Designing a minibinder for a bacterial substrate-binding protein

The target is a family 3 ABC transporter substrate-binding protein from Aeromonadales.

Target sequence: MAVKFSTAVKTLCAAAAVTFCAVQAQAEVLRVGTEATYAPFEFMDDNVQPQGYDIDIINAVGKAMGYDVQVQNMAFDGLIPALMTSQIDVVIAAMTITEERAKRVDFTEPYYKSGLSILILEENKDKFKTIDDLKNERLCAQIGTTGALKAQEISGNVGAFNTEPEAFMELKAKGCAGVVNDRPVNLYFLTKSASKGVIEMSERITAEDYGIAVRKGNSELLKALNEGLKKIKESGEMAKIHQKWFSVSE

Starting binder: MKVDEDLLEKAFIKFQRQLGRVYDQYYFDGSSDKTFEAQLEFVAKTSKRLFKRVLEGDTDLDLFR

Computed backbone of the complex, before any changes:
Amino acid sequence: MAVKFSTAVKTLCAAAAVTFCAVQAQAEVLRVGTEATYAPFEFMDDNVQPQGYDIDIINAVGKAMGYDVQVQNMAFDGLIPALMTSQIDVVIAAMTITEERAKRVDFTEPYYKSGLSILILEENKDKFKTIDDLKNERLCAQIGTTGALKAQEISGNVGAFNTEPEAFMELKAKGCAGVVNDRPVNLYFLTKSASKGVIEMSERITAEDYGIAVRKGNSELLKALNEGLKKIKESGEMAKIHQKWFSVSE
Amino acid sequence: MKVDEDLLEKAFIKFQRQLGRVYDQYYFDGSSDKTFEAQLEFVAKTSKRLFKRVLEGDTDLDLFR
Repeated sequence: MAVKFSTAVKTLCAAAAVTFCAVQAQAEVLRVGTEATYAPFEFMDDNVQPQGYDIDIINAVGKAMGYDVQVQNMAFDGLIPALMTSQIDVVIAAMTITEERAKRVDFTEPYYKSGLSILILEENKDKFKTIDDLKNERLCAQIGTTGALKAQEISGNVGAFNTEPEAFMELKAKGCAGVVNDRPVNLYFLTKSASKGVIEMSERITAEDYGIAVRKGNSELLKALNEGLKKIKESGEMAKIHQKWFSVSE
Repeated sequence: MKVDEDLLEKAFIKFQRQLGRVYDQYYFDGSSDKTFEAQLEFVAKTSKRLFKRVLEGDTDLDLFR
């Protein structure tokens, strides 16, 4: 039977095609480094796996662009070295875009705007509209932070606490007019039931842009990541991820 | 070995804030005992590494977020 020989050849070609298609169907692995100690951007879930805003962003980019995203948790000071030696492909770690870092790595377009902000009681929304309105008020912050330094600059009357929750509790107890802290930490607190009656003051203190880092000169990956960021922004997925972690659309 | 006091202070502040976030997740957000222990161990290990680099005179500006 010519069918017997033709059938065996077709079967071998079909098996080879299936094997080849299976290999071709596997998404390119994107090895992502982060330091999962910075809620809500990256922190551990109950299965000791990284989760957070940054993890959702890179997963959404990976899905949009056809990558198999694999996140590994590592020391922050090891991230750029691991990128430069190709141990990882991507860093997403609430990493501020700076000229100094851009000498060693390439950054995507910004995916998040950070900085400092001030939490106030909602009952004082009309009293405290600008930073100048706080110049004679007690402001709270965590000791040794940029928030504490800025609070000193604003009013000179600073309640400094060992932990951020203590500063938030003092605000709720009306012991401070405001808490000066990293904006993402302030926004994350506002997602909690404990934040009832607390709002972010609309005037921002500082702004810093976060970017995704790739090895310098990896222009193909950089372009793919920027396209992915654009896709998830245009689809509304980025806004959904932001609402999940920060309760507001940016 | 001459220690860069500004970097040492930054390393200490980072350690304090990382511990605070681990504690907050456990106490306020109800993370599991397993996750709390894993995060605490990770913060201790990475902070020890960072302090060692600072004490050894490493001035790499990419040590911190």

All structures and binding effects here come from computed models of the complex, not from measurements.

1. How would binding shift if the binder took on D24M/F42Q? It is predicted to weaken sharply, so the starting design remains the baseline. There, binder Asp24 rests against target Pro165, and binder Phe42 covers the target's Glu35, Thr37, Asn73 and Met74. Polar glutamine may be a poor substitute for that ring, but the new design cannot be placed reliably, and either change could be responsible.

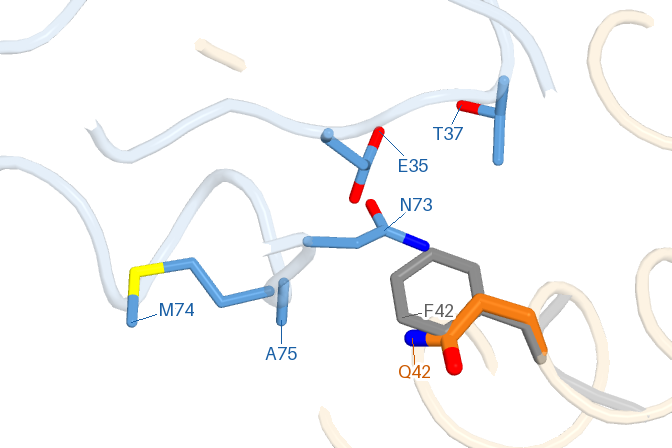
F42Q overlaid on the baseline pose, with the old side chain gray, the new one orange, and target Glu35, Thr37, Asn73 and Met74 blue. In every panel, a dashed line is a polar contact in that particular model; some don't hold up in repeat predictions, and the text doesn't count them.

2. Is complex formation favoured or disfavoured by D62G/L63Q? Disfavoured, the prediction says. In the binder's tail, Gln63 gains a hydrogen bond to target Arg101, but removing Asp62 breaks a salt bridge to target Arg104. The backbone of binder Arg65 also lets go of Arg101, so flexible glycine may be loosening the tail.

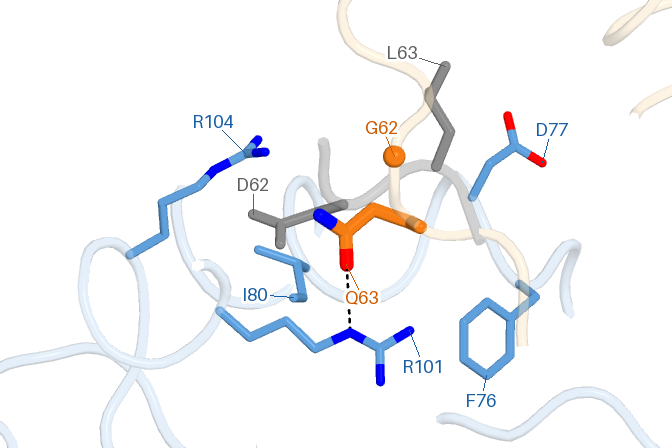
D62G and L63Q with target Phe76, Asp77, Ile80, Arg101 and Arg104.

3. Does S32H/Q39K affect how the binder binds? It seems to: modelled binding weakens greatly, with no dependable pose. In the baseline, the binder's Ser32, between the helices, hydrogen-bonds through its backbone to target Asp46, while binder Gln39 leans on target Met44. These spots may not accept extra bulk or charge.

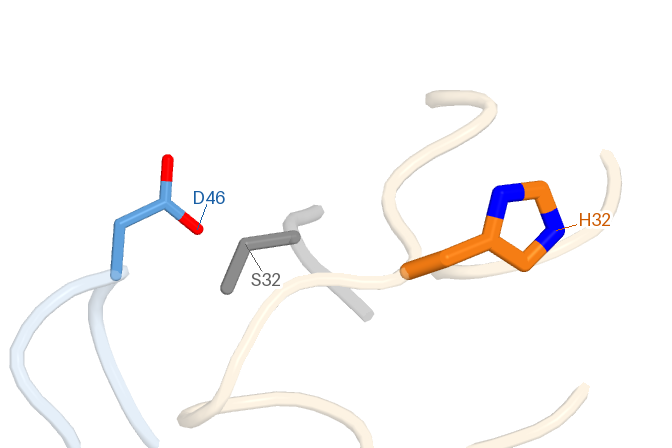
S32H overlaid on the baseline pose beside target Asp46.

4. After Q25S/F42L, does the binder hold the target more or less avidly? Far less avidly in the model, and its placement is uncertain. Binder Gln25 had touched target Phe43 and hydrogen-bonded to the Met44 backbone. Serine has less reach, and leucine, though hydrophobic, lacks the flat face of binder Phe42, so both may leave gaps.

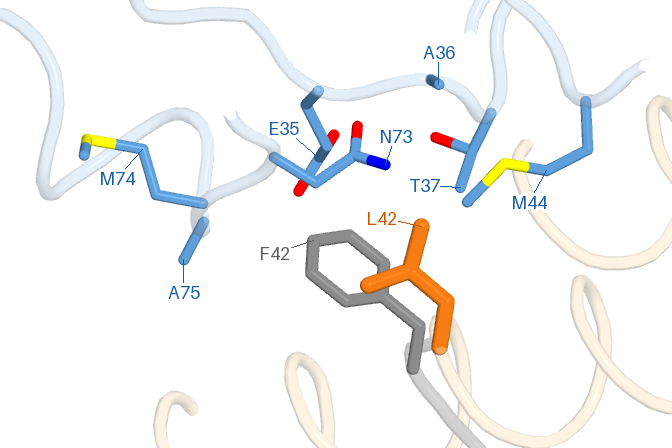
F42L among target Glu35, Thr37, Met44, Asn73 and Met74.

5. Which direction does binding move with Q25S/R65M? Steeply downward, by prediction, with no convincing pose. The binder's terminal Arg65 had formed salt bridges with target Glu35 and Glu42 while lying against Tyr38 and Phe76. Methionine is long but uncharged, a plausible reason for the drop, although Q25S may contribute.

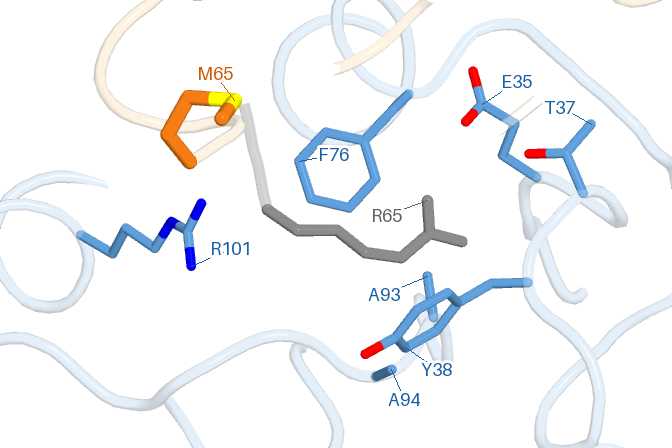
R65M overlaid on the baseline pose with target Glu35, Tyr38, Phe76, Ala93 and Arg101.

6. True or false: F28S/Q39I would boost affinity? False; predicted affinity falls a long way, and no trustworthy pose emerges. Serine removes the binder's Phe28 ring from target Pro165, while isoleucine puts a branched side chain where binder Gln39 met target Met44. Rings sit well against proline, so that loss may matter.

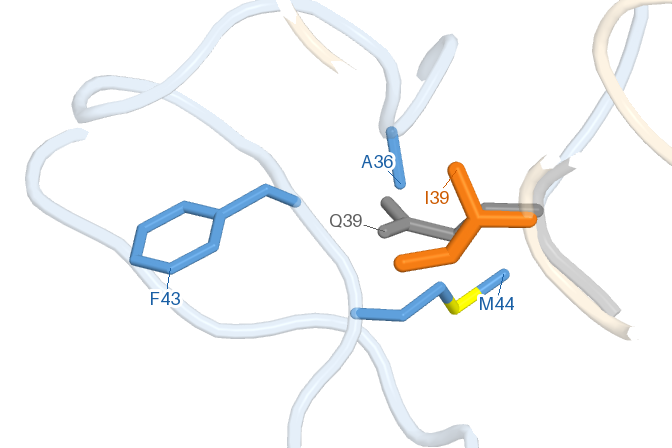
Q39I overlaid on the baseline pose near target Ala36, Phe43 and Met44.

7. How would binding shift with R17L/R49A? It is expected to strengthen, and this design becomes the baseline. Binder Leu17 gives up arginine's salt bridges to target Glu164 and Asp182, but keeps touching Gln142 and Thr145 and adds Gly144. Binder Ala49 loses the bridge to target Asp77. Elsewhere, binder Tyr23 meets target Thr163, and binder Arg65 gains a backbone hydrogen bond with target Thr96. Better seating may outweigh the lost charge pairs.

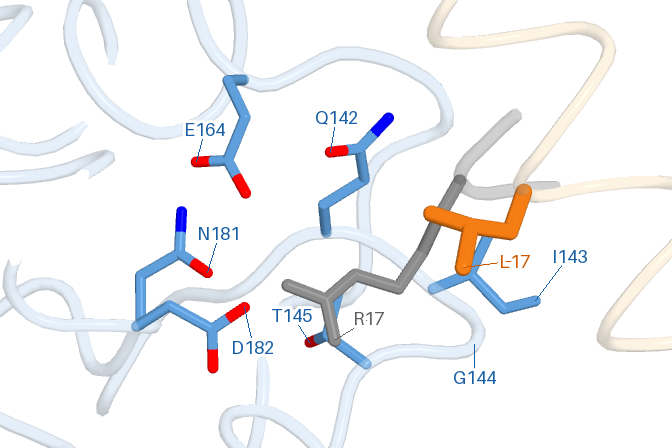
R17L with target Gln142, Gly144, Thr145, Glu164 and Asp182.

8. Does Q25I/F28W favour or disfavour the complex? The computation strongly disfavours it and leaves the pose unresolved. Isoleucine cannot reproduce the side-chain hydrogen bonding of binder Gln25, which had engaged the target's Met44 backbone. Tryptophan stays aromatic but may be too large for the spot on target Pro165.

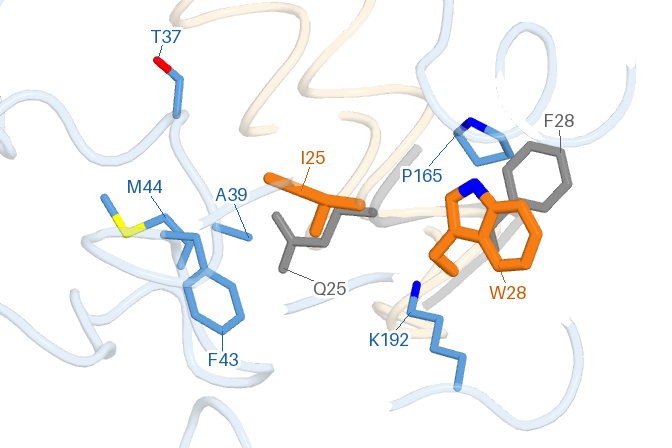
Q25I and F28W overlaid on the baseline pose with target Phe43, Met44, Pro165 and Lys192.

9. Does F42S/L63K make a difference to binding? It appears to: predicted binding is much weaker, with no reliable placement. Serine strips away the ring covering the target's Thr37 and Met74 patch. Lysine might have suited target Asp77, which binder Leu63 touches, so suspicion falls on losing binder Phe42, though that change is not isolated.

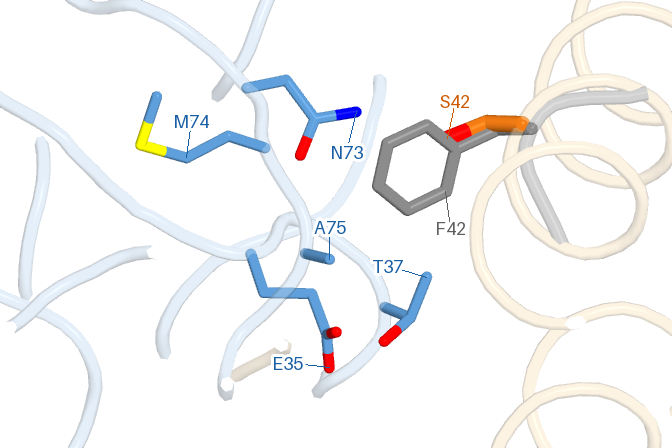
F42S overlaid on the baseline pose with target Glu35, Thr37, Asn73 and Met74.

10. With S32K/D60Q, is binding more or less avid? Much less avid, the model suggests, and the pose is in doubt. Neutral glutamine cannot keep binder Asp60's salt bridge to target Arg104. Lysine might seem a match for target Asp46, but binder Ser32 bonds to it through the backbone, so loop shape may matter more than charge.

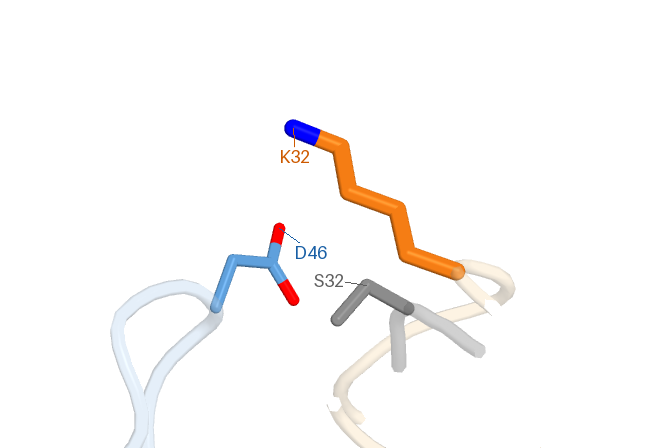
S32K overlaid on the baseline pose beside target Asp46.

11. Which way does binding move with L63S/R65M? Far downward in the prediction. Binder Ser63 finds a hydrogen bond to target Arg104, but binder Met65 only grazes the target, losing arginine's bridges to Glu35 and Glu42. Binder Asp62 and Phe64 also release target Arg101, which suggests that Arg65 helps anchor the tail.

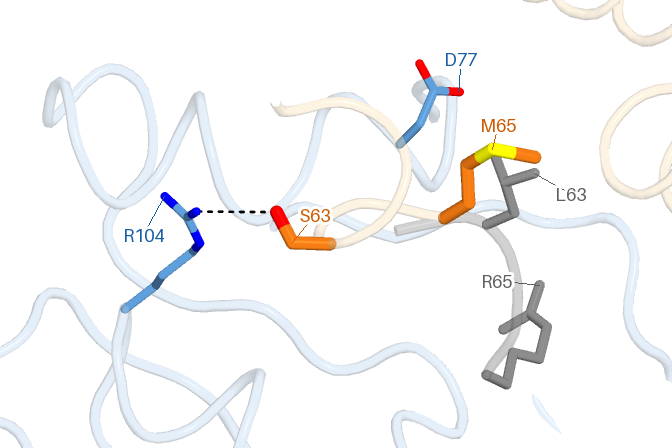
L63S and R65M with target Asp77 and Arg104, the old binder superimposed on the new pose.

12. True or false: Q25M/R65N would raise affinity? False; computed affinity drops heavily, and no clear pose remains. Asparagine is polar but probably too short, as well as uncharged, to replace binder Arg65 at the target's glutamates. Methionine also removes the amide of binder Gln25, so the blame may be shared.

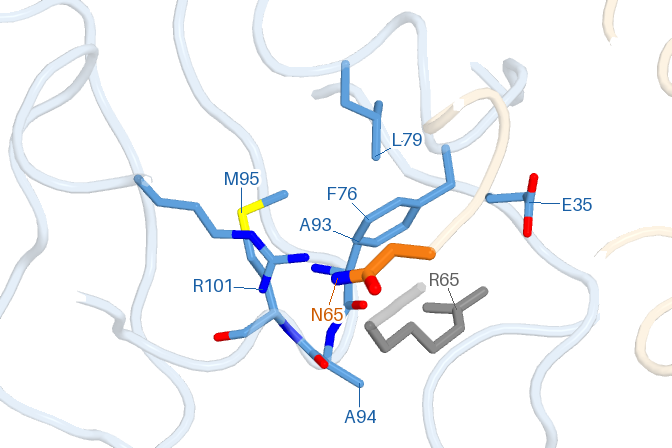
R65N overlaid on the baseline pose with target Glu35, Phe76, Ala93 and Arg101.

13. What would happen to binding if the binder took on L50M/F64M? It is predicted to strengthen, and both changes join the baseline. Binder Met50 makes no lasting target contact, and binder Met64 keeps the same backbone hydrogen bond to target Arg101, so their own contacts don't explain the gain. It may be indirect: binder Arg21 regains a salt bridge to target Glu164, and binder Leu61 settles against target Asp77.

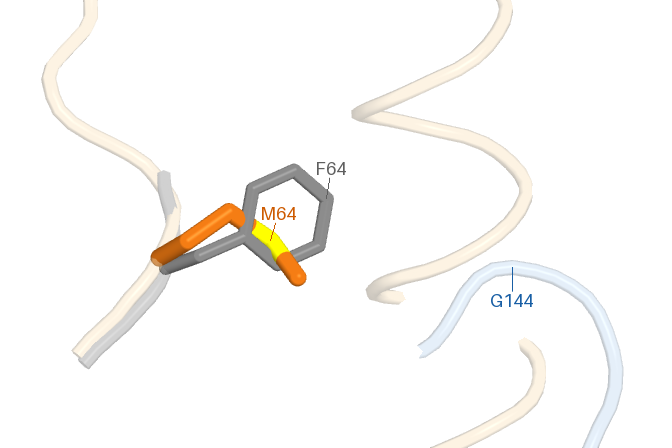
F64M shown with target Gly144.

14. Is the complex favoured or disfavoured by R21F/Q39N? Favoured, according to the model, making this the new baseline. Binder Phe21 gives up the bridge to target Glu164, keeps contact with Tyr38 and extends onto Thr37 and Phe43. The shorter binder Asn39 only brushes target Met44, and binder Gln25 loses its hydrogen bond there. A ring among aromatic neighbours is an appealing explanation, but the two changes cannot be separated.

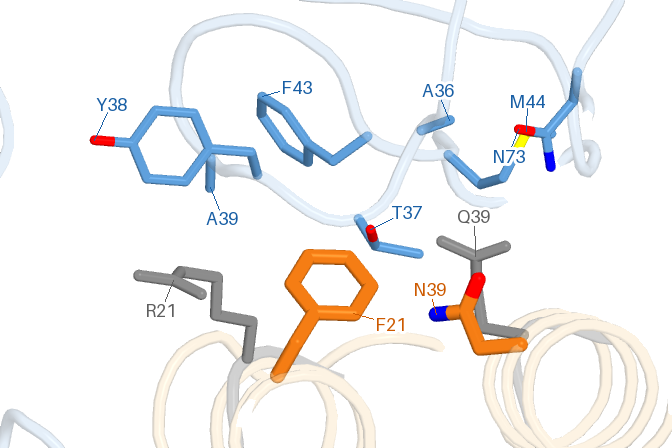
R21F and Q39N with target Thr37, Tyr38, Phe43 and Met44.

15. Does Q18V/D24E alter binding? Apparently so: predicted binding weakens severely. Valine loses binder Gln18's hydrogen bond to target Thr37. Binder Asp24 had rested on target Thr163 and Pro165, whereas the longer Glu24 pairs with target Arg204 in a shifted pose. Binder Phe28 and Arg65 lose contacts too, and the new salt bridge does not seem to compensate.

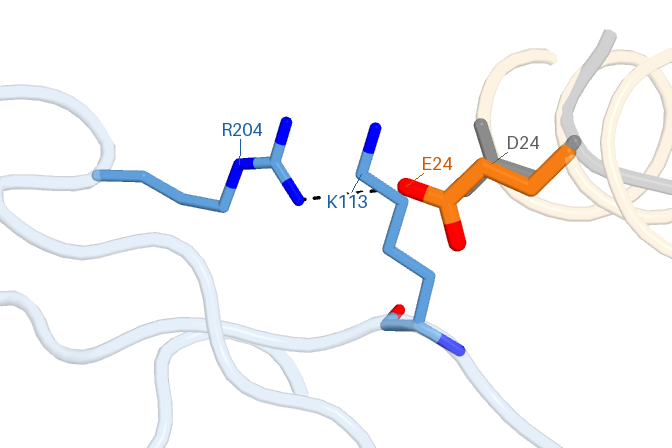
D24E with target Lys113 and Arg204, the old binder superimposed on the new pose.

16. After S32R/T35M, does the binder bind more or less avidly? Far less avidly, by prediction. Binder Ser32 and Thr35 had held the target's Met44 to Asp46 stretch through close contact and hydrogen bonds. The binder now sits differently, with its Arg32 unengaged and its Met35 against target Lys233, Met238 and Ala239. The longer side chains probably fit the original site poorly.

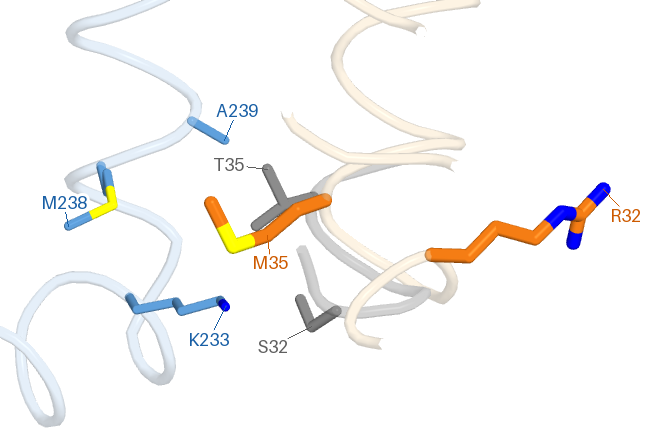
S32R and T35M with target Lys233, Met238 and Ala239, the old binder superimposed on the new pose.

The best overall is design 14, which carries R17L/R21F/Q39N/R49A/L50M/F64M. It is predicted to bind far better than the starting design, with a confidently modelled interface.

Final binder: MKVDEDLLEKAFIKFQLQLGFVYDQYYFDGSSDKTFEANLEFVAKTSKAMFKRVLEGDTDLDLMR

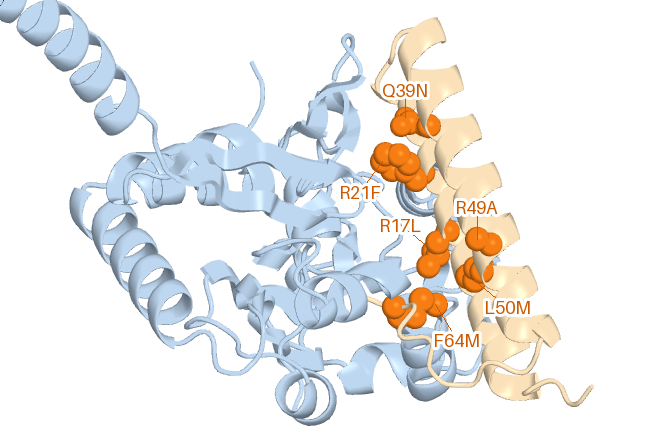
The whole final complex, with the target pale blue, the binder pale orange and side chains that differ from the start as orange spheres.

So what does this target want? In the binder's tail, the predictions favour a long, positive Arg65 that reaches target Glu35 and Glu42 beside Tyr38 and Phe76, supported by acidic residues at binder positions 60 and 62 facing target Arg104 and Arg101. On the helices, they favour phenylalanine at binder position 21 against target Tyr38 and Phe43, at 28 against Pro165, and at 42 against the Met74 patch. They also favour the binder's hydrogen-bonding Gln18 and its compact, polar Asp24, Ser32 and Thr35.

The models argue against replacing binder Arg65 or Phe42, or adding bulk at positions 32 and 35. Every design that replaces Gln25 also fares poorly, although its hydrogen bond appears dispensable. Salt bridges need not all be kept: designs that trade the binder's arginines at 17, 21 and 49 for nonpolar residues come out ahead. Because every design changes two positions at once, each of these preferences remains an inference.